Mutations at the interface between a minibinder and a PRC-barrel protein

The target is a PRC-barrel domain-containing protein from Haladaptatus.

Target sequence: MRRLPAKEDESKPVFNVDDEKVGIVTEVKNGIAYVDPHPSLLNEYKMLLGWKDDSKEIYPLPRDAIAEITDKEVRLQTRDSEHEDD

Starting minibinder sequence: PEIINQTLEAEPFDDEEDFKVFLSNQAEDYLEDEWDDIKRIRYRQLGDTTVTQVSKTKFIETATILATVIYKKGRVETFIFNNKVNVTVPQ

Predicted starting complex, target first:
Amino acid sequence: MRRLPAKEDESKPVFNVDDEKVGIVTEVKNGIAYVDPHPSLLNEYKMLLGWKDDSKEIYPLPRDAIAEITDKEVRLQTRDSEHEDD
Amino acid sequence: PEIINQTLEAEPFDDEEDFKVFLSNQAEDYLEDEWDDIKRIRYRQLGDTTVTQVSKTKFIETATILATVIYKKGRVETFIFNNKVNVTVPQ
């Protein structure tokens, strides 16, 4: 899948490649899905997604982190280009 | 590097992080046809973001993004995206 998130994708659960729940899509704005992280999500995985600001409650999901958006869920992938800074 | 001038449409961003994610997503959209050939993309903003208010409900945000694209076959390409984003506040 490579379609951008849309309003209809709000409330979908988000799962990583290991089928672990990452969070829930709470809002879609400007083609960006915002995710409320699952309480048990490891900090290491949050860092891979670029979710570094602990003062935030919801985080933008980068398009290149998304493997597929189905009728029921958002599935993630891991890629080297996930907003790493020099 | 190849220079790409983009004019984009958006609703207001909550912060600069969201704006940067928006811009990287647009750069990826430009590269969609090559996506399966790409190994990695690195993004870096050149200079500062500018914001100019045009009216009560419209403003323009600009930013220049350097994208370094590393292809699976080893070639490296550099793109400079000059982004002009027309932001409209929803009524």

All structures and outcomes here are computed, so each judgement rests on a predicted interface rather than a laboratory measurement.

Round 1. The binder receives two mutations, aspartate 14 to lysine and aspartate 29 to methionine. Asp14 pairs with target Lys29 but lies near the like-charged Glu27, while Asp29, in the first helix, pairs with target Arg63. The computed verdict is improved binding, and both mutations are carried forward. Lys14 forms a salt bridge with target Glu27 and rests against Tyr34, and Met29 lies against target Leu4 and Arg63. Relief of charge repulsion and added nonpolar contact may both contribute.

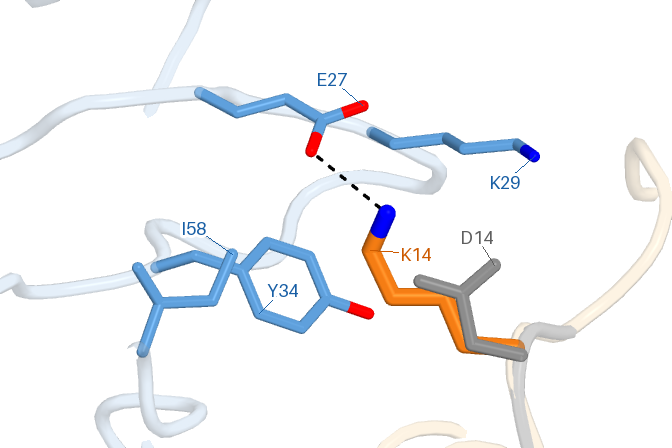
Aspartate 14 to lysine near target Glu27, Lys29 and Tyr34, with the old side chain gray, the new one orange and target residues blue. Each close-up shows one of several predicted models, with close polar atoms joined by dashes; the description keeps to bonds found in a majority of the models.

Round 2. Alanine 10 changes to glutamine, tryptophan 35 to glutamine and arginine 42 to lysine. Trp35 lies against target Arg2, Asp64 and Arg79, whereas Ala10 and Arg42 only graze target Asn30 and Glu82, respectively. In the presence of these mutations, predicted binding appears greatly diminished, and they are dropped. No reliable complex emerges. Loss of the broad tryptophan ring is a plausible cause, although its effect is not isolated.

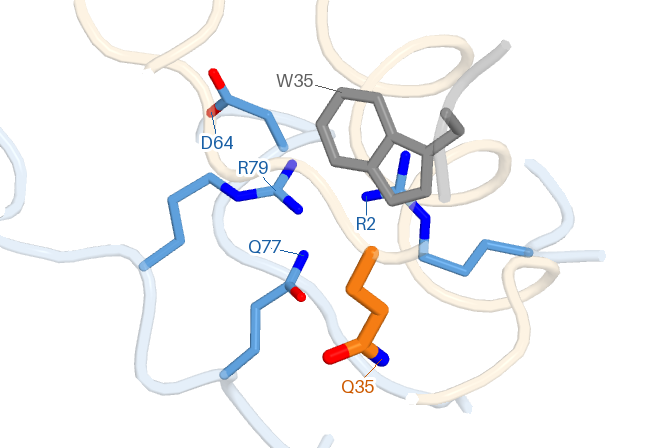
Tryptophan 35 to glutamine, overlaid on the earlier pose beside target Arg2, Asp64 and Arg79.

Round 3. The mutation is glutamine 26 to methionine, at a helical position with no consistent target contact. When it is applied, binding is expected to weaken sharply, so Gln26 stays. The binder can no longer be placed with confidence, a result the contacts do not explain.

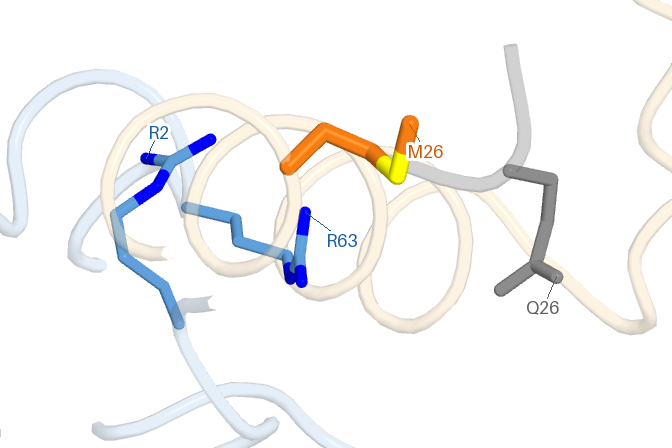
Glutamine 26 to methionine, overlaid on the earlier pose with target Arg2 and Arg63.

Round 4. Proline 12, a loop residue with a backbone hydrogen bond to target Lys29, changes to histidine. The variant is predicted to bind far less strongly than the best design so far and is set aside. Its position on the target is uncertain. Proline restricts backbone rotation and may hold this loop in a shape suited to the hydrogen bond.

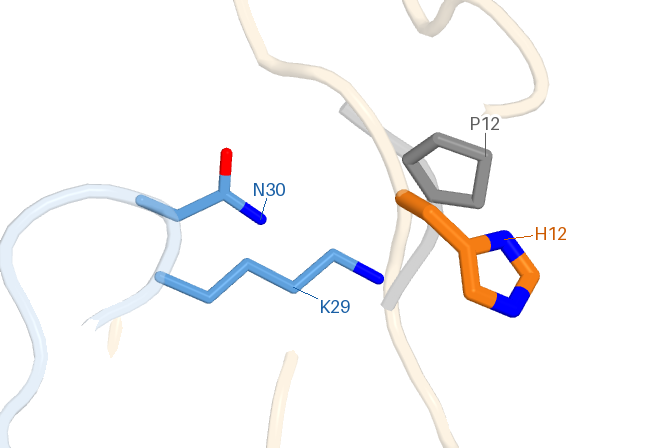
Proline 12 to histidine, superimposed on the earlier pose near target Lys29 and Asn30.

Round 5. Glutamate 11 changes to tyrosine and tryptophan 35 to aspartate. Glu11 makes a backbone hydrogen bond to target Asn30, and Trp35 touches target Arg2, Asp64 and Arg79. The predicted verdict is greatly reduced binding, and neither mutation is kept. The variant has no dependable pose. Aspartate would remove the ring and bring negative charge toward target Asp64, but the loop mutation could also be responsible.

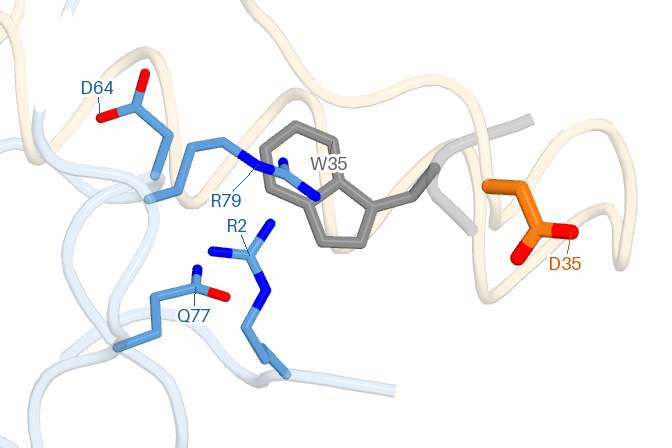
Tryptophan 35 to aspartate, overlaid on the earlier pose beside target Arg2, Asp64 and Arg79.

Round 6. Glutamate 34 in the first helix and aspartate 48 in a loop both change to lysine. Neither original residue has a lasting contact with the target. With these mutations present, modelled binding appears essentially unaffected, and they are not adopted. The lysines also stay clear of the target, which probably explains why the charge reversals are tolerated.

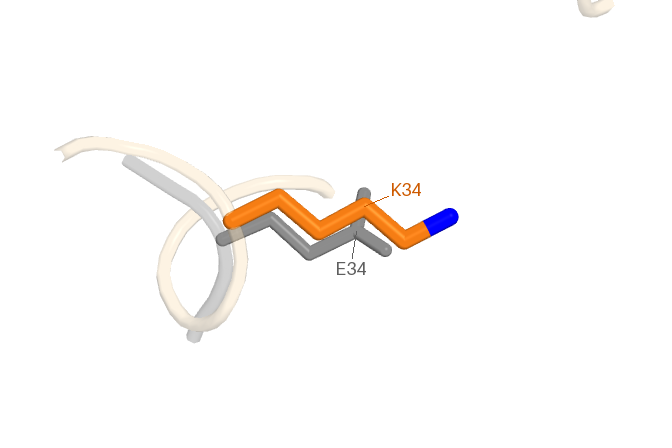
Glutamate 34 to lysine, with no target residue close enough to be drawn.

Round 7. Aspartate 18 changes to proline and isoleucine 38 to lysine. Asp18 rests against target Tyr34 and hydrogen-bonds to it, while Ile38 has a backbone hydrogen bond to target Arg79. When both are applied, association is predicted to weaken severely, and the pair is discarded. No trustworthy arrangement is found. Proline would remove the bond to Tyr34 and might distort the first helix, though Lys38 may share the blame.

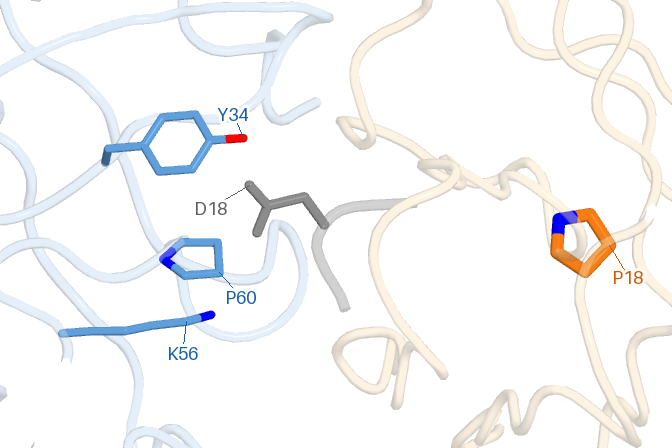
Aspartate 18 to proline, superimposed on the earlier pose near target Tyr34, Lys56 and Pro60.

Round 8. The mutations are glutamate 11 to aspartate, glutamate 28 to tyrosine and arginine 44 to lysine. Glu11 has its backbone bond to target Asn30, and Arg44 has no regular partner. Helical Glu28 forms salt bridges with target Arg2 and Arg63 but also touches the acidic Asp64. The variant is predicted to bind far more strongly and becomes the best design so far. Asp11 keeps the backbone bond, Lys44 remains unengaged and Tyr28 lies against target Arg63. Binder Asn25 now reaches target Leu4, and binder Asp36 pairs with target Arg2. Meanwhile, target Arg63 loses its packing with Met29 and its salt bridge with Glu32, and Trp35 leaves target Arg79. Replacing an acid near Asp64 with a ring is the likeliest benefit, although the mutations are not tested separately.

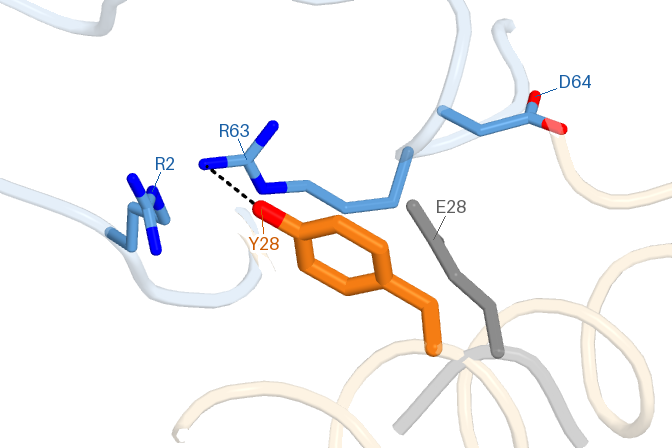
Glutamate 28 to tyrosine, shown with target Arg2, Arg63 and Asp64.

Round 9. Methionine 29, which now rests against target Leu4, changes to glutamate. The computed verdict is reduced binding, so methionine is retained. Glu29 still touches Leu4, but a charged carboxylate is presumably a poorer neighbour for leucine than a nonpolar side chain.

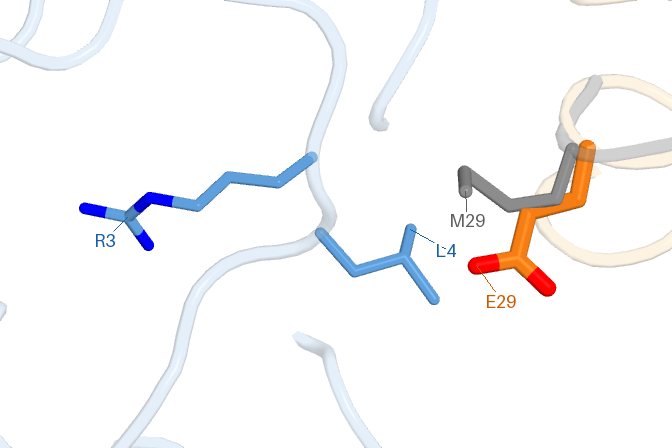
Methionine 29 to glutamate, beside target Arg3 and Leu4.

Round 10. Methionine 29 changes to leucine and tryptophan 35 to tyrosine. The original residues touch target Leu4 and Arg2, respectively. In the presence of the pair, predicted binding appears about the same, and the best design so far stands. Leu29 preserves the Leu4 contact, whereas Tyr35 has no stable hold on the target. Target Arg2 instead meets binder Tyr28 and Glu32, and its salt bridge moves from Asp36 to Glu32. This rearrangement may compensate for the missing tryptophan.

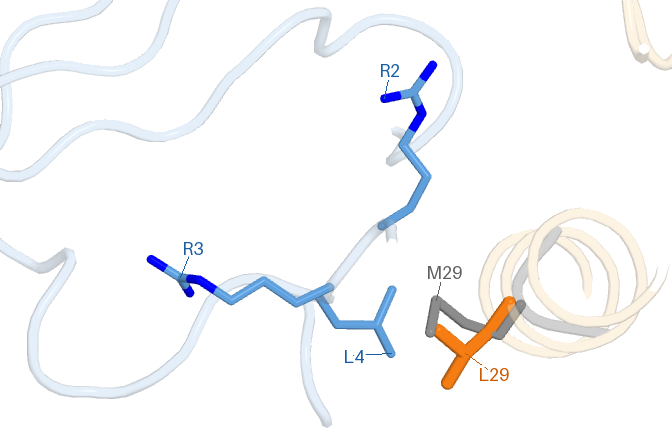
Methionine 29 to leucine, beside target Arg2, Arg3 and Leu4.

Round 11. Phenylalanine 22 changes to histidine, asparagine 25 to valine and arginine 40 to histidine. Phe22 contacts target Asn30, and Arg40 contacts target Asp80. Asn25 sits against target Leu4 and Arg63 and hydrogen-bonds to the latter's backbone. When these mutations are applied, modelled binding weakens greatly, and none is kept. The complex is poorly defined. Valine's side chain cannot supply that hydrogen bond, which is one possible cause among the three changes.

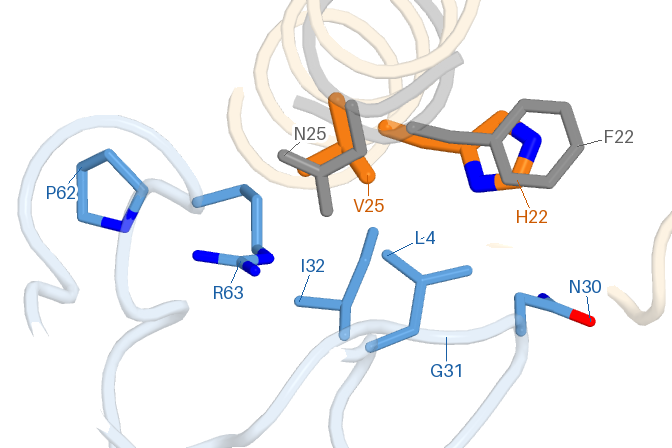
Asparagine 25 to valine and phenylalanine 22 to histidine, near target Leu4, Asn30, Ile32 and Arg63.

Round 12. Aspartate 18, the hydrogen-bonding partner of target Tyr34, changes to isoleucine. This variant is expected to bind much less strongly and is rejected. It finds no convincing position on the target. Isoleucine, like the proline of round 7, lacks a polar side-chain group, suggesting that nonpolar bulk cannot replace the bond to the tyrosine.

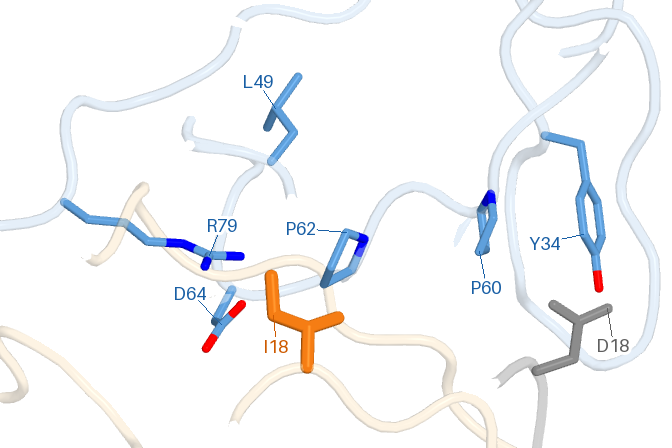
Aspartate 18 to isoleucine, overlaid on the earlier pose with target Tyr34, Pro60 and Pro62.

Round 13. Methionine 29 to glutamate is combined with tryptophan 35 to tyrosine, again replacing residues that touch target Leu4 and Arg2. The predicted verdict is greatly reduced binding, and the combination is dropped. Glu29 touches target Leu4 and pairs with Arg63, and binder Glu32 pairs with target Arg2. However, Tyr35 is disengaged, and binder Asn25 loses Leu4. The new salt bridges apparently cannot offset the lost packing. Comparison with round 10 supports a nonpolar residue at position 29.

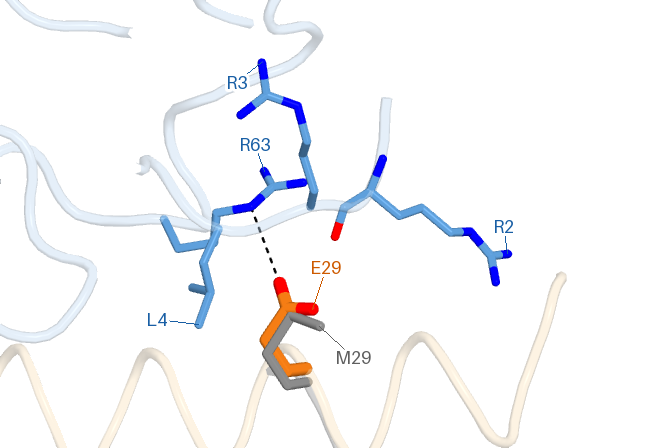
Methionine 29 to glutamate, shown with target Arg2, Leu4 and Arg63.

Round 14. Phenylalanine 13 changes to tyrosine and tyrosine 43 to glutamate. Phe13 lies against target Asn30, while Tyr43, in the second strand, only brushes target Asp64. With both mutations present, computed binding appears much diminished, and neither is retained. The binder's placement is unreliable. An added hydroxyl beside Asn30 or a new acid near Asp64 could be responsible.

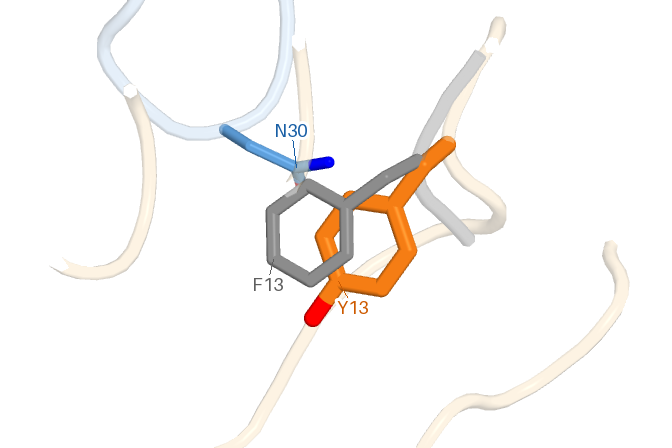
Phenylalanine 13 to tyrosine, beside target Asn30.

Round 15. Tyrosine 28, which lies against target Arg63, changes to phenylalanine. When this mutation is applied, contact with the target is predicted to strengthen, and the variant becomes the best design so far. Phe28 touches both Arg63 and Asp64, and binder Glu32 settles against target Arg2. Since only a hydroxyl is removed, the plain ring probably fits this surface better, perhaps by avoiding partial burial of a polar group.

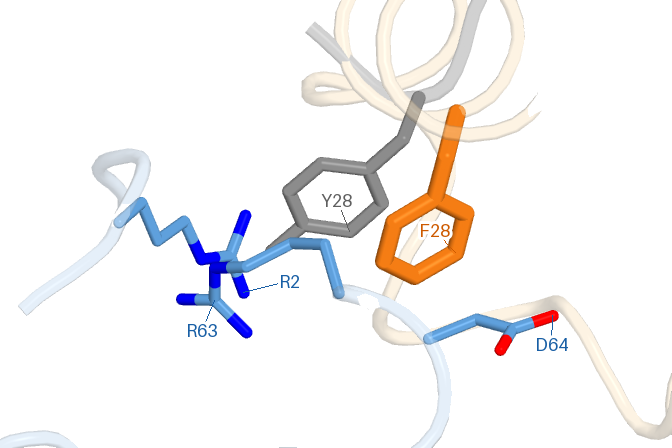
Tyrosine 28 to phenylalanine, shown with target Arg2, Arg63 and Asp64.

Round 16. Aspartate 18 to isoleucine is now tried in the design carrying Phe28, where Asp18 still bonds to target Tyr34. The variant is predicted to bind far less strongly, so aspartate remains. As in round 12, there is no well-defined complex, suggesting that the improvement at position 28 does not make this polar contact dispensable.

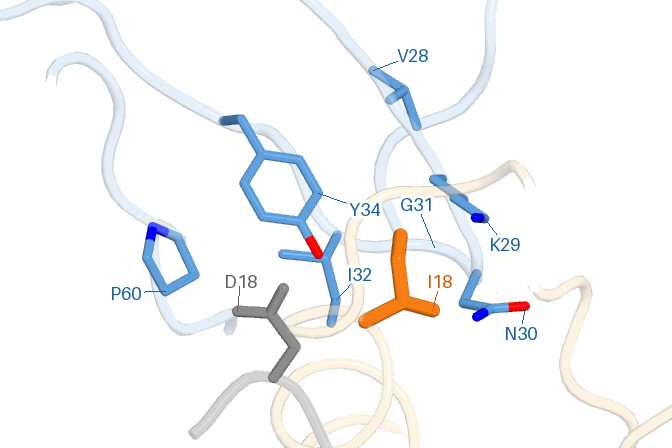
Aspartate 18 to isoleucine, superimposed on the earlier pose with target Ile32, Tyr34 and Pro60.

Round 17. The mutations are aspartate 11 to threonine, phenylalanine 28 to asparagine and arginine 40 to methionine. Asp11 has the backbone bond to target Asn30, Phe28 covers target Arg63 and Asp64, and Arg40 now pairs with target Asp85. The computed verdict is sharply reduced binding, and all three are discarded. No credible pose is obtained. Losing the ring, the salt bridge or both could account for this, and an effect of Thr11 cannot be excluded.

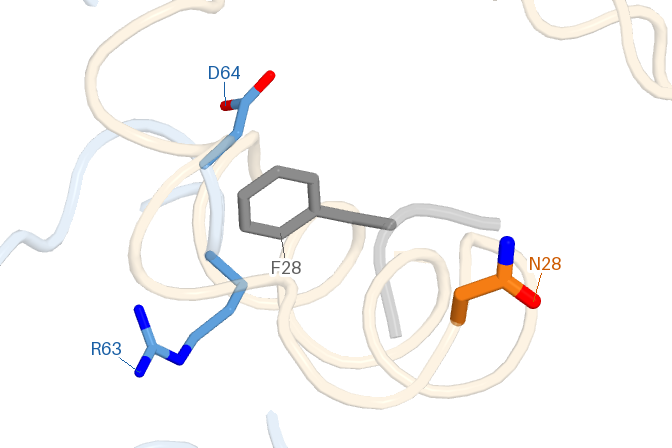
Phenylalanine 28 to asparagine, overlaid on the earlier pose beside target Arg63 and Asp64.

Round 18. Phenylalanine 28 changes to arginine, tryptophan 35 to glutamate and isoleucine 70 to tyrosine. Phe28 contacts target Arg63 and Asp64, Trp35 contacts target Arg2 and Arg63, and Ile70 has no consistent target partner. In the presence of these mutations, predicted binding appears greatly diminished, and they are not kept. The bound arrangement is uncertain. Charged residues replace two rings, and Arg28 may repel target Arg63, but the individual effects remain unresolved.

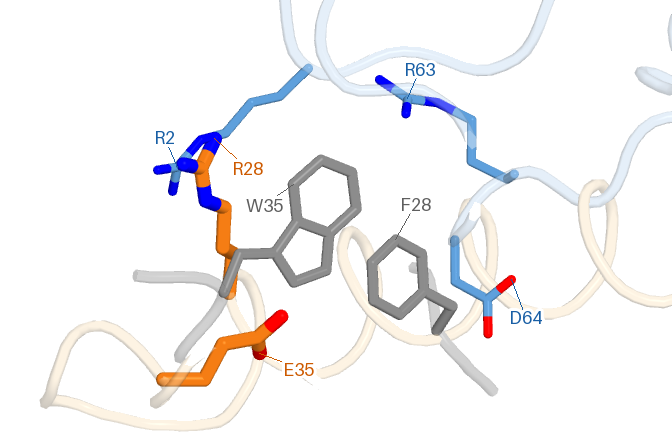
Phenylalanine 28 to arginine and tryptophan 35 to glutamate, overlaid on the earlier pose near target Arg2, Arg63 and Asp64.

The best design overall is that of round 15, which differs from the start by Asp11, Lys14, Phe28, Met29 and Lys44. Its interface is modelled with confidence, and its predicted binding is far better than that of the starting design.

Final sequence: PEIINQTLEADPFKDEEDFKVFLSNQAFMYLEDEWDDIKRIRYKQLGDTTVTQVSKTKFIETATILATVIYKKGRVETFIFNNKVNVTVPQ

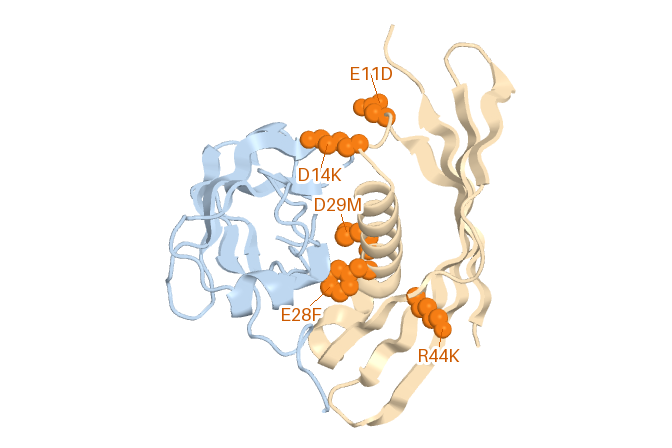
The whole final complex, with the target pale blue, the binder pale orange and side chains that differ from the start as orange spheres.

The predictions favor a binder that engages this target mainly through one loop and the following helix. In the loop, they favor backbone hydrogen bonds from positions 11 and 12 to target Asn30 and Lys29, with proline at 12 and phenylalanine retained at 13. Complementary charges follow, with Lys14 facing target Glu27, and Asp15 and Glu17 facing target Lys56.

Along the helix, the favored design has Asp18 bonding to target Tyr34, Val21 against target Ile32 and Pro60, Phe22 against target Asn30, and Asn25 bonding to the backbone of target Arg63. Position 28 does best with an aromatic ring, preferably phenylalanine, and position 29 with a nonpolar side chain such as methionine or leucine against target Leu4. Glu32, Trp35 and Asp36 surround target Arg2, although tyrosine at 35 is tolerated alongside Leu29.

The predictions argue against histidine at 12, isoleucine at 18, methionine at 26 and an acid at 29. Less directly, because other mutations accompany them, they also disfavor charged or amide side chains at 28 and 35. Around target Leu4 and Arg63, they favor preserving close packing over adding salt bridges.